Reshaping a minibinder against a phage repressor

The starting design was a 65-residue minibinder that lay against a phage repressor protein from Enterobacterales, pairing backbone to backbone with its strands. All structures and binding outcomes here were computed, not measured.

The target sequence, possibly a single domain: MDLTNGGRGAIERMVQAYGFKTRQQLCDQLGVSKSTLATRYMRDSFPSDWVIQCALETGMSLRWIAFGAGPQQDVGDIDVSTLPKSKLINGRLQDDGFYLFDKSFLPEQLQNPIVIVEQDAEHICERQFEDVRDGKWVVDIDGEISVRELARLPVNRIRVEGGKIPFECSLTDINIIAKVLINCIK

The starting binder: REYTLEELEIKAAIAKHFGVSPENIEIEPIRVDDDRFVEGFRVIITRPGRPPDHLFFSKPRERRR

The predicted pose of the binder on its target:
Amino acid sequence: MDLTNGGRGAIERMVQAYGFKTRQQLCDQLGVSKSTLATRYMRDSFPSDWVIQCALETGMSLRWIAFGAGPQQDVGDIDVSTLPKSKLINGRLQDDGFYLFDKSFLPEQLQNPIVIVEQDAEHICERQFEDVRDGKWVVDIDGEISVRELARLPVNRIRVEGGKIPFECSLTDINIIAKVLINCIK
Amino acid sequence: REYTLEELEIKAAIAKHFGVSPENIEIEPIRVDDDRFVEGFRVIITRPGRPPDHLFFSKPRERRR
Repeated sequence: MDLTNGGRGAIERMVQAYGFKTRQQLCDQLGVSKSTLATRYMRDSFPSDWVIQCALETGMSLRWIAFGAGPQQDVGDIDVSTLPKSKLINGRLQDDGFYLFDKSFLPEQLQNPIVIVEQDAEHICERQFEDVRDGKWVVDIDGEISVRELARLPVNRIRVEGGKIPFECSLTDINIIAKVLINCIK
Repeated sequence: REYTLEELEIKAAIAKHFGVSPENIEIEPIRVDDDRFVEGFRVIITRPGRPPDHLFFSKPRERRR
């Protein structure tokens, strides 16, 4: 995909981004000869300089122009969301600034997100939820915060895993802080 | 280490966006547990006198799910 098929696709998306009908119109816009563009197109050579210029001039997503990924339209160059983060150390959360995310990395419709940072993982979490369903959650167990796998059991009980020994309890025996939506693992 | 062309172009775009030298930008691959994609990048941006900024990018998929 990248270098082998990158240049032809990128050129086609640039024509689309400018609203042109022909590659000649693109040549005129970029200030390059037809032969230069044809050569890069035929060789599938990635035109990083043209892609950057196109993104700046059209306001279209750099990621979409370059790679065909994510939404076509973007309100800025690199469209970045800022999420608060907290380090999870010895069962305690410590607010520790923010992490940045390309918007297409994130799930849609986040309401109250937070990033929970562990030694080997970052968890993108949502603190606004209605139901506790099977999955990974940030929980508080007797004042100790941890990331756990939960499974629902009959009679409003849950199985809690991710610690040294799995156990079962009533859903009301622990405090559910946030749902884990995305795990980033080294 | 050796970067792919995609990584170098992302690095250049980030350098321009944040106004930092490309040498102050590290990109490392990450695994992402998400239905939309399984790979991504962690980008670390270093500025003098500040903690590093971490920026997360998704790697585009070749085909739709």

The binder's fourth strand, including H54 and F56, hydrogen-bonded to target L100 and D102, while its second strand paired with target N183 and I185. Its first helix rested on target I78 and L100. Each step made replacements in the baseline, the best design up to that point.

The first step was E6R+R31E. E6, in the first helix, had no lasting target contact, and R31, in the second strand, made a backbone hydrogen bond with target I185. Predicted binding was about unchanged. R6 stayed free and E31 kept the bond, probably because main-chain pairing does not depend on side-chain charge. The baseline stood.

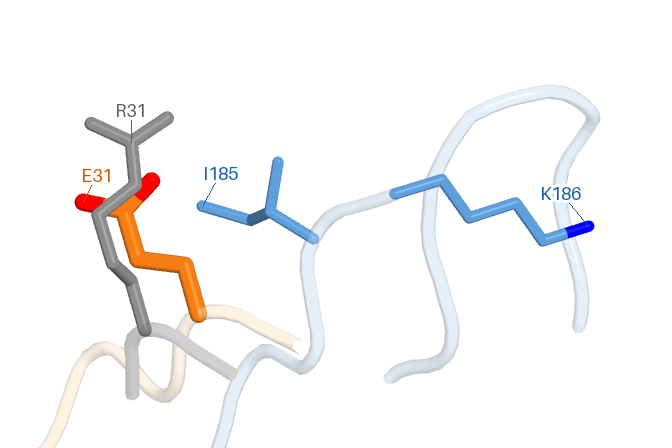
R31E beside target I185 and K186, with the old side chain gray, the new one orange and target residues blue. Only one of the repeated predictions is pictured each time, with dashes for its possible hydrogen bonds; the text goes by what most predictions agree on, which may be fewer bonds.

L5I+V32A altered helix residue L5, which touched target L3, and second-strand V32, which lay against target F105. The pair was predicted to bind worse and was dropped. I5 held no contact, and A32 only grazed target F105, I182 and N183. Alanine may have been too short to cover the ring, though either replacement could have mattered.

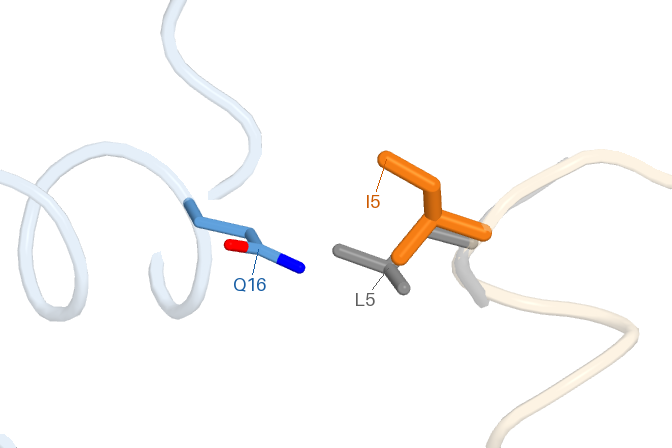
L5I near target Q16, with the old binder superimposed on the new pose.

E6A+H54Q changed the free E6 along with H54, which rested on target Y99 and paired with target L100. This variant was predicted to bind far worse, and no reliable placement emerged. The contacts did not explain the loss, since glutamine can make the same backbone bonds as histidine.

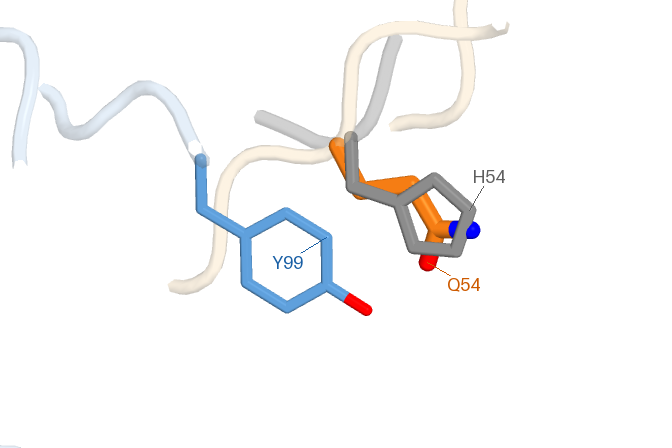
H54Q near target Y99, with the variant overlaid on the earlier pose.

In F18V+S58W, helix residue F18 had touched target L100, and fourth-strand S58 had touched target F105. The prediction was for worse binding. W58 met target S104 and F105 and hydrogen-bonded to the S104 backbone, but V18 lost contact. The binder shifted, pulling H17 off target I78 and V32 off target F105. Shrinking one side chain while enlarging another may have unseated it.

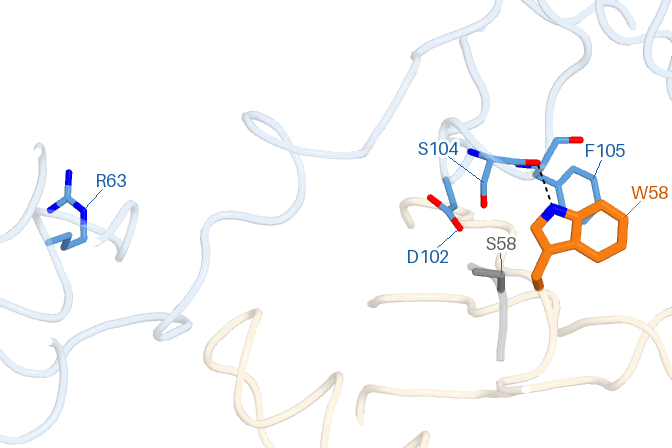
S58W among target R63, D102, S104 and F105.

R31M+R42S replaced R31, paired with target I185, and third-strand R42, which formed a salt bridge with target E122. Far worse binding was predicted, without a dependable pose. Position 31 had already tolerated glutamate, so the lost salt bridge was the likelier cause.

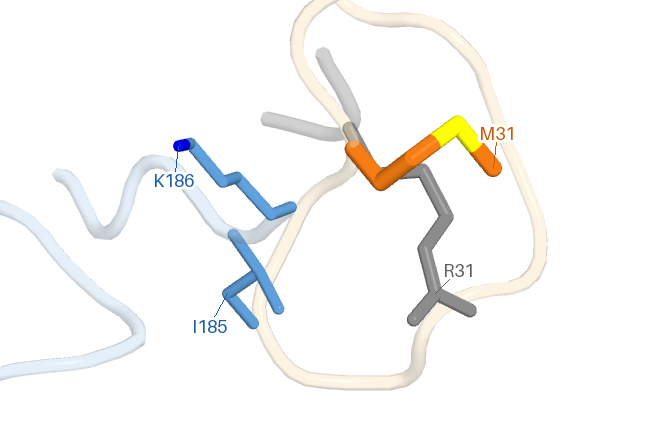
R31M near target I185 and K186, with the variant overlaid on the earlier pose.

E6R+R42M again changed the free E6 and the arginine facing target E122. It too was predicted to bind far worse and could not be placed with confidence. Since E6R had been tolerated earlier, suspicion fell on R42M. Methionine offers length but no positive charge to answer a glutamate.

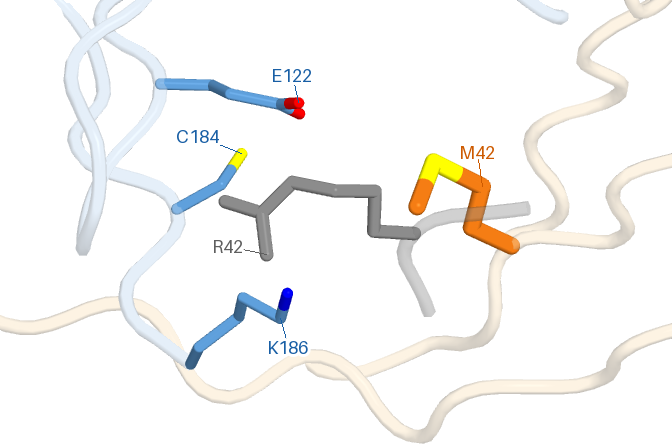
R42M near target E122, C184 and K186.

E6G+I30F combined another replacement of E6 with one at loop residue I30, which touched target C184. The result was predicted to bind worse. F30 reached target F105 as well as C184, and D33 gained hydrogen bonds to target N183, but the pose moved and G6 stayed free. The ring may have crowded the site, or glycine may have loosened the helix. The starting design remained the baseline.

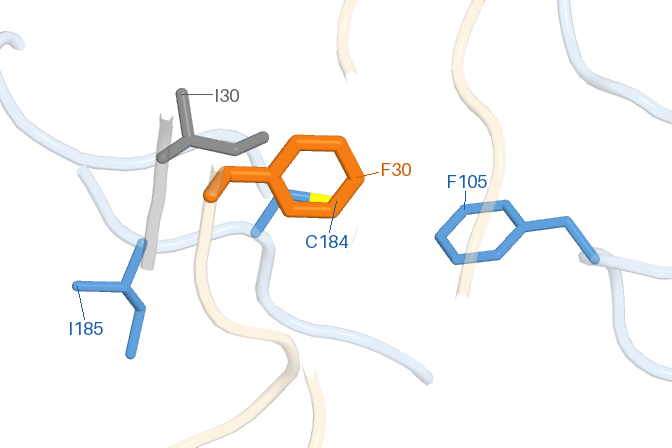
I30F by target F105, C184 and I185, with the old binder superimposed on the new pose.

V38R changed a third-strand valine that had no lasting contact with the target. It was predicted to bind better and became the baseline. R38 hydrogen-bonded to the backbone of target F105, D33 engaged target N183 more closely, and E9 met target R63. As a lone replacement, it earned the credit, probably because arginine's long side chain brought a donor to a carbonyl that valine could not bond with.

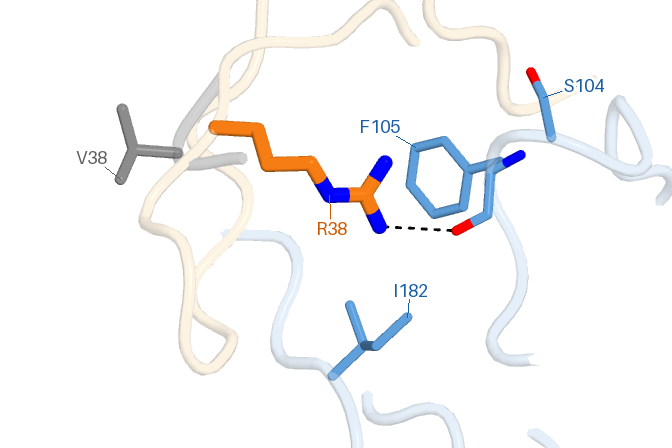
V38R near target S104, F105 and I182, with the old binder superimposed on the new pose.

In K16R+H54Q, helix residue K16 had only brushed target L56, G59 and D77, while H54 lay on target Y99 and paired with target L100. Better binding was predicted, and both replacements were carried forward. R16 hydrogen-bonded to target Q73, and Q54 kept the histidine's contacts. S58 gained a bond to the target F105 backbone, although L55 left target V80. The added bonds plausibly helped, and H54Q was evidently acceptable in this setting.

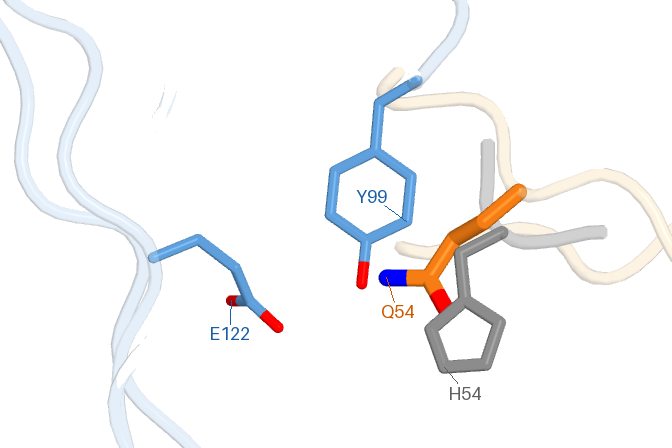
H54Q beside target Y99 and E122.

L8V+R63L changed helix residue L8, which touched target L56, and the binder's R63, which lay on target P71 from a loop. The variant was predicted to bind worse. Neither new residue held a contact, and hydrogen bonds from D33 to target N183 and from S58 to target F105 disappeared. Both shorter side chains probably fell short of their partners.

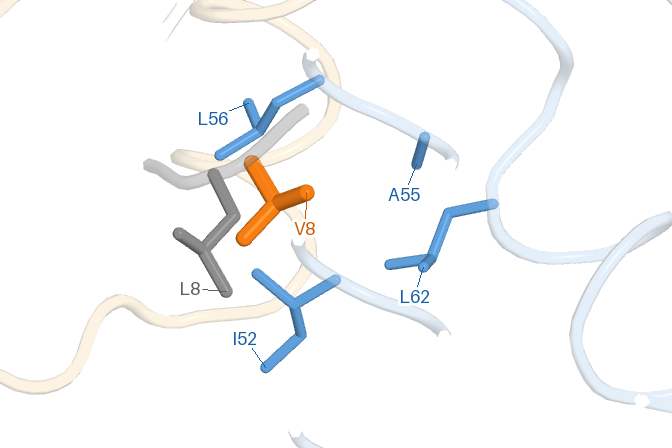
L8V near target I52, A55, L56 and L62.

E28D+R38E replaced the free E28, in the first strand, and R38, the donor to the target F105 backbone. Predicted binding hardly moved, so the baseline stayed. Neither new residue engaged the target, and D33 lost a bond to target N183. However, loop residue R36 now bonded to the backbone of target S104, F105 and L106, apparently standing in for R38.

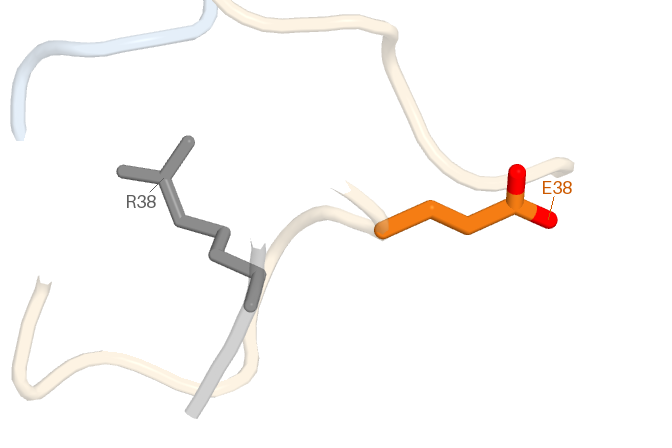
R38E, with the old binder superimposed on the new pose and no target residue close enough to draw.

L8G+F57L altered L8, against target L56, and fourth-strand F57, against target I78 and D102. It was predicted to bind worse. G8 made no contact and L57 kept only target D102. As the pose shifted, L55 regained target V80, but L5, D53 and S58 lost contacts. Removing hydrophobic bulk at both sites probably loosened the fit.

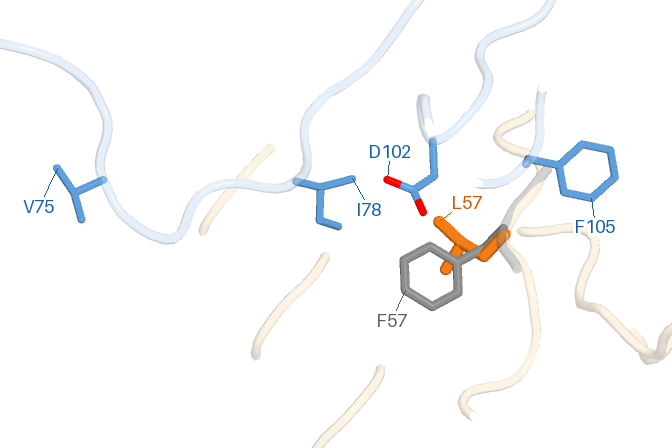
F57L among target V75, I78, D102 and F105.

V32I+F56N changed V32, on target F105, and F56, whose ring sat among target Y99, F101, F105, E122 and C184. The prediction was far worse binding, with no trustworthy pose. V32I was a modest change, so the likelier cause was putting a small polar amide into a largely aromatic pocket.

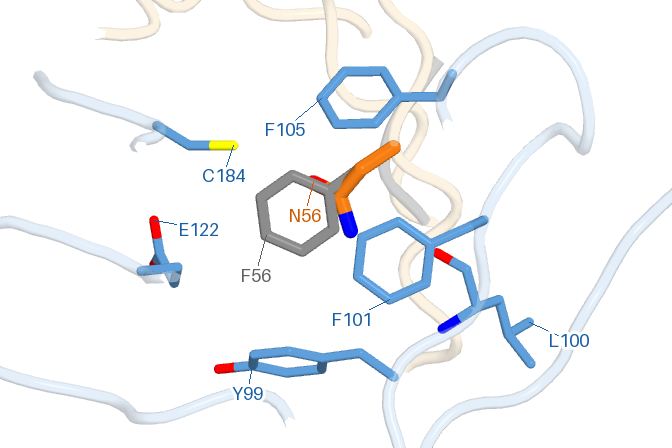
F56N amid target Y99, F101, F105, E122 and C184, with the variant overlaid on the earlier pose.

D53H+F56A replaced that same ring and fourth-strand D53, which touched target L100. This pair was also predicted to bind far worse and found no settled placement. Alanine would leave the pocket mostly empty. Together these steps suggested a need for bulk at position 56, although neither isolated it.

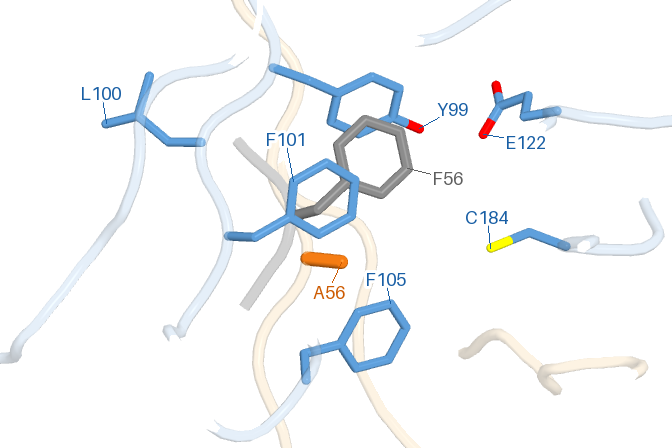
F56A amid target Y99, F101, F105, E122 and C184.

R31E+F37P changed R31, paired with target I185, and loop residue F37, which had no lasting contact. The variant was predicted to bind better and became the baseline. E31 kept the pairing and also lay against target I185, while P37 stayed free. R36 bonded to the backbone of target S104 and F105, and L55 returned to target V80, although D33 and S58 each gave up a bond. R31E had brought no gain alongside E6R, so proline may have helped by stiffening the loop that carried R36.

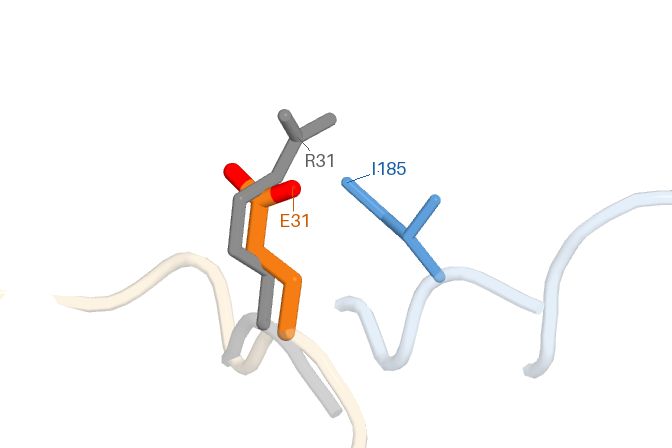
R31E beside target I185.

D33S+D34M altered second-strand D33, paired with target N183, and loop residue D34, resting on target I182. Worse binding was predicted. Both new residues kept those contacts, but E9 left target D74, E31 lost its packing on target I185, and R36 lost its bond to target S104. The aspartates may have helped shape the loop, since the direct contacts explained little.

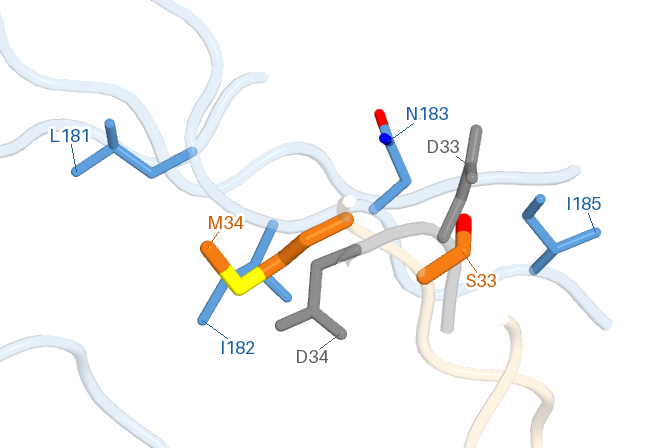
D33S+D34M near target L181, I182, N183 and I185.

In R38Q+F57Y, R38 had bonded to the target F105 backbone, and F57 had touched target V75, I78 and D102. The pair was predicted to bind worse. Q38 made no contact, Y57 lost target V75, and E9 moved from target D74 to L62. This time R36 lost its bonds too, leaving neither arginine on that backbone, a plausible reason for the decline. Tyrosine's hydroxyl may also have fitted poorly.

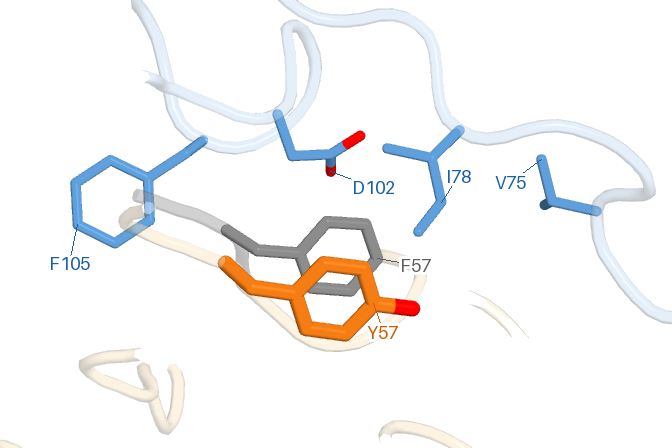
F57Y among target V75, I78, D102 and F105.

I10Y+R38W replaced helix residue I10, which grazed target V75, and again the donor R38. It was predicted to bind far worse. Y10 held no contact, while W38 lay on target F105 without the hydrogen bond. I14, I30 and R36 found new packing, but V32 left target F105, E9 left target D74, and R36 lost its bond to target S104. The bulky indole may have disturbed its neighbors, though I10Y could have shared the blame.

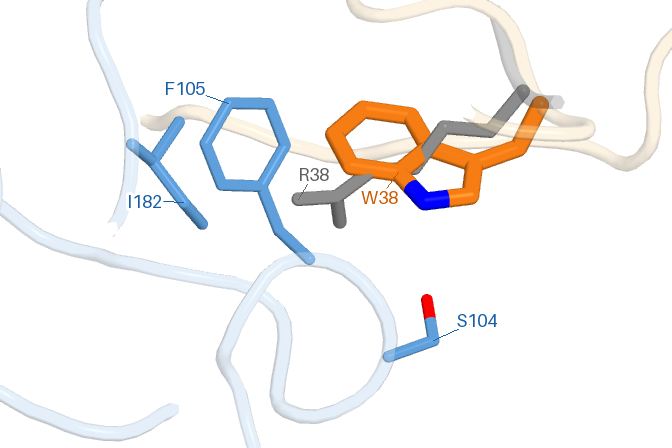
R38W near target S104, F105 and I182.

The best design carried K16R+R31E+F37P+V38R+H54Q. It was predicted to bind far better than the starting design, with a confidently modelled interface.

Its sequence: REYTLEELEIKAAIARHFGVSPENIEIEPIEVDDDRPREGFRVIITRPGRPPDQLFFSKPRERRR

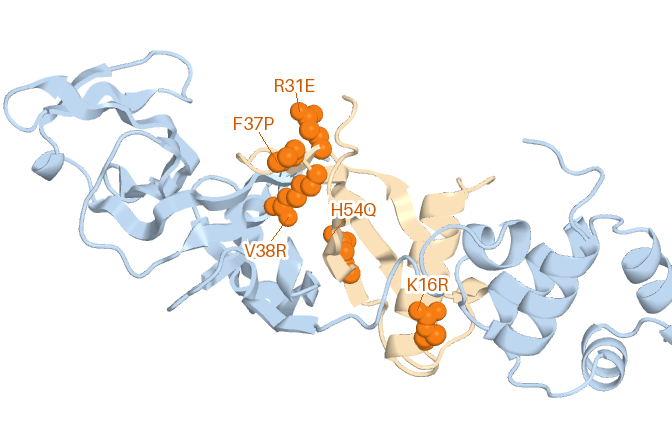
The final complex, with the target pale blue, the binder pale orange and side chains that differ from the start as orange spheres.

For this target, the predictions favored backbone pairing on both sides of a hydrophobic center, with binder positions 54 and 56 against target L100 and D102, and 31 and 33 against target I185 and N183. They favored phenylalanine at 56 to fill the pocket of target Y99, F101, F105 and C184, and a positive arginine at 42 for target E122. Long donors at 36 or 38 suited the backbone around target F105, with proline at 37 a possible support. Nonpolar side chains at binder positions 8, 18, 32 and 57 appeared worth keeping, and arginine at 16 could reach the target loop around Q73 and V75.

The predictions argued against shrinking F56, neutralizing R42, trimming those nonpolar contacts, or crowding target F105 with new rings from positions 30, 38 or 58. Because nearly all replacements came in pairs, most of these preferences remained inferences.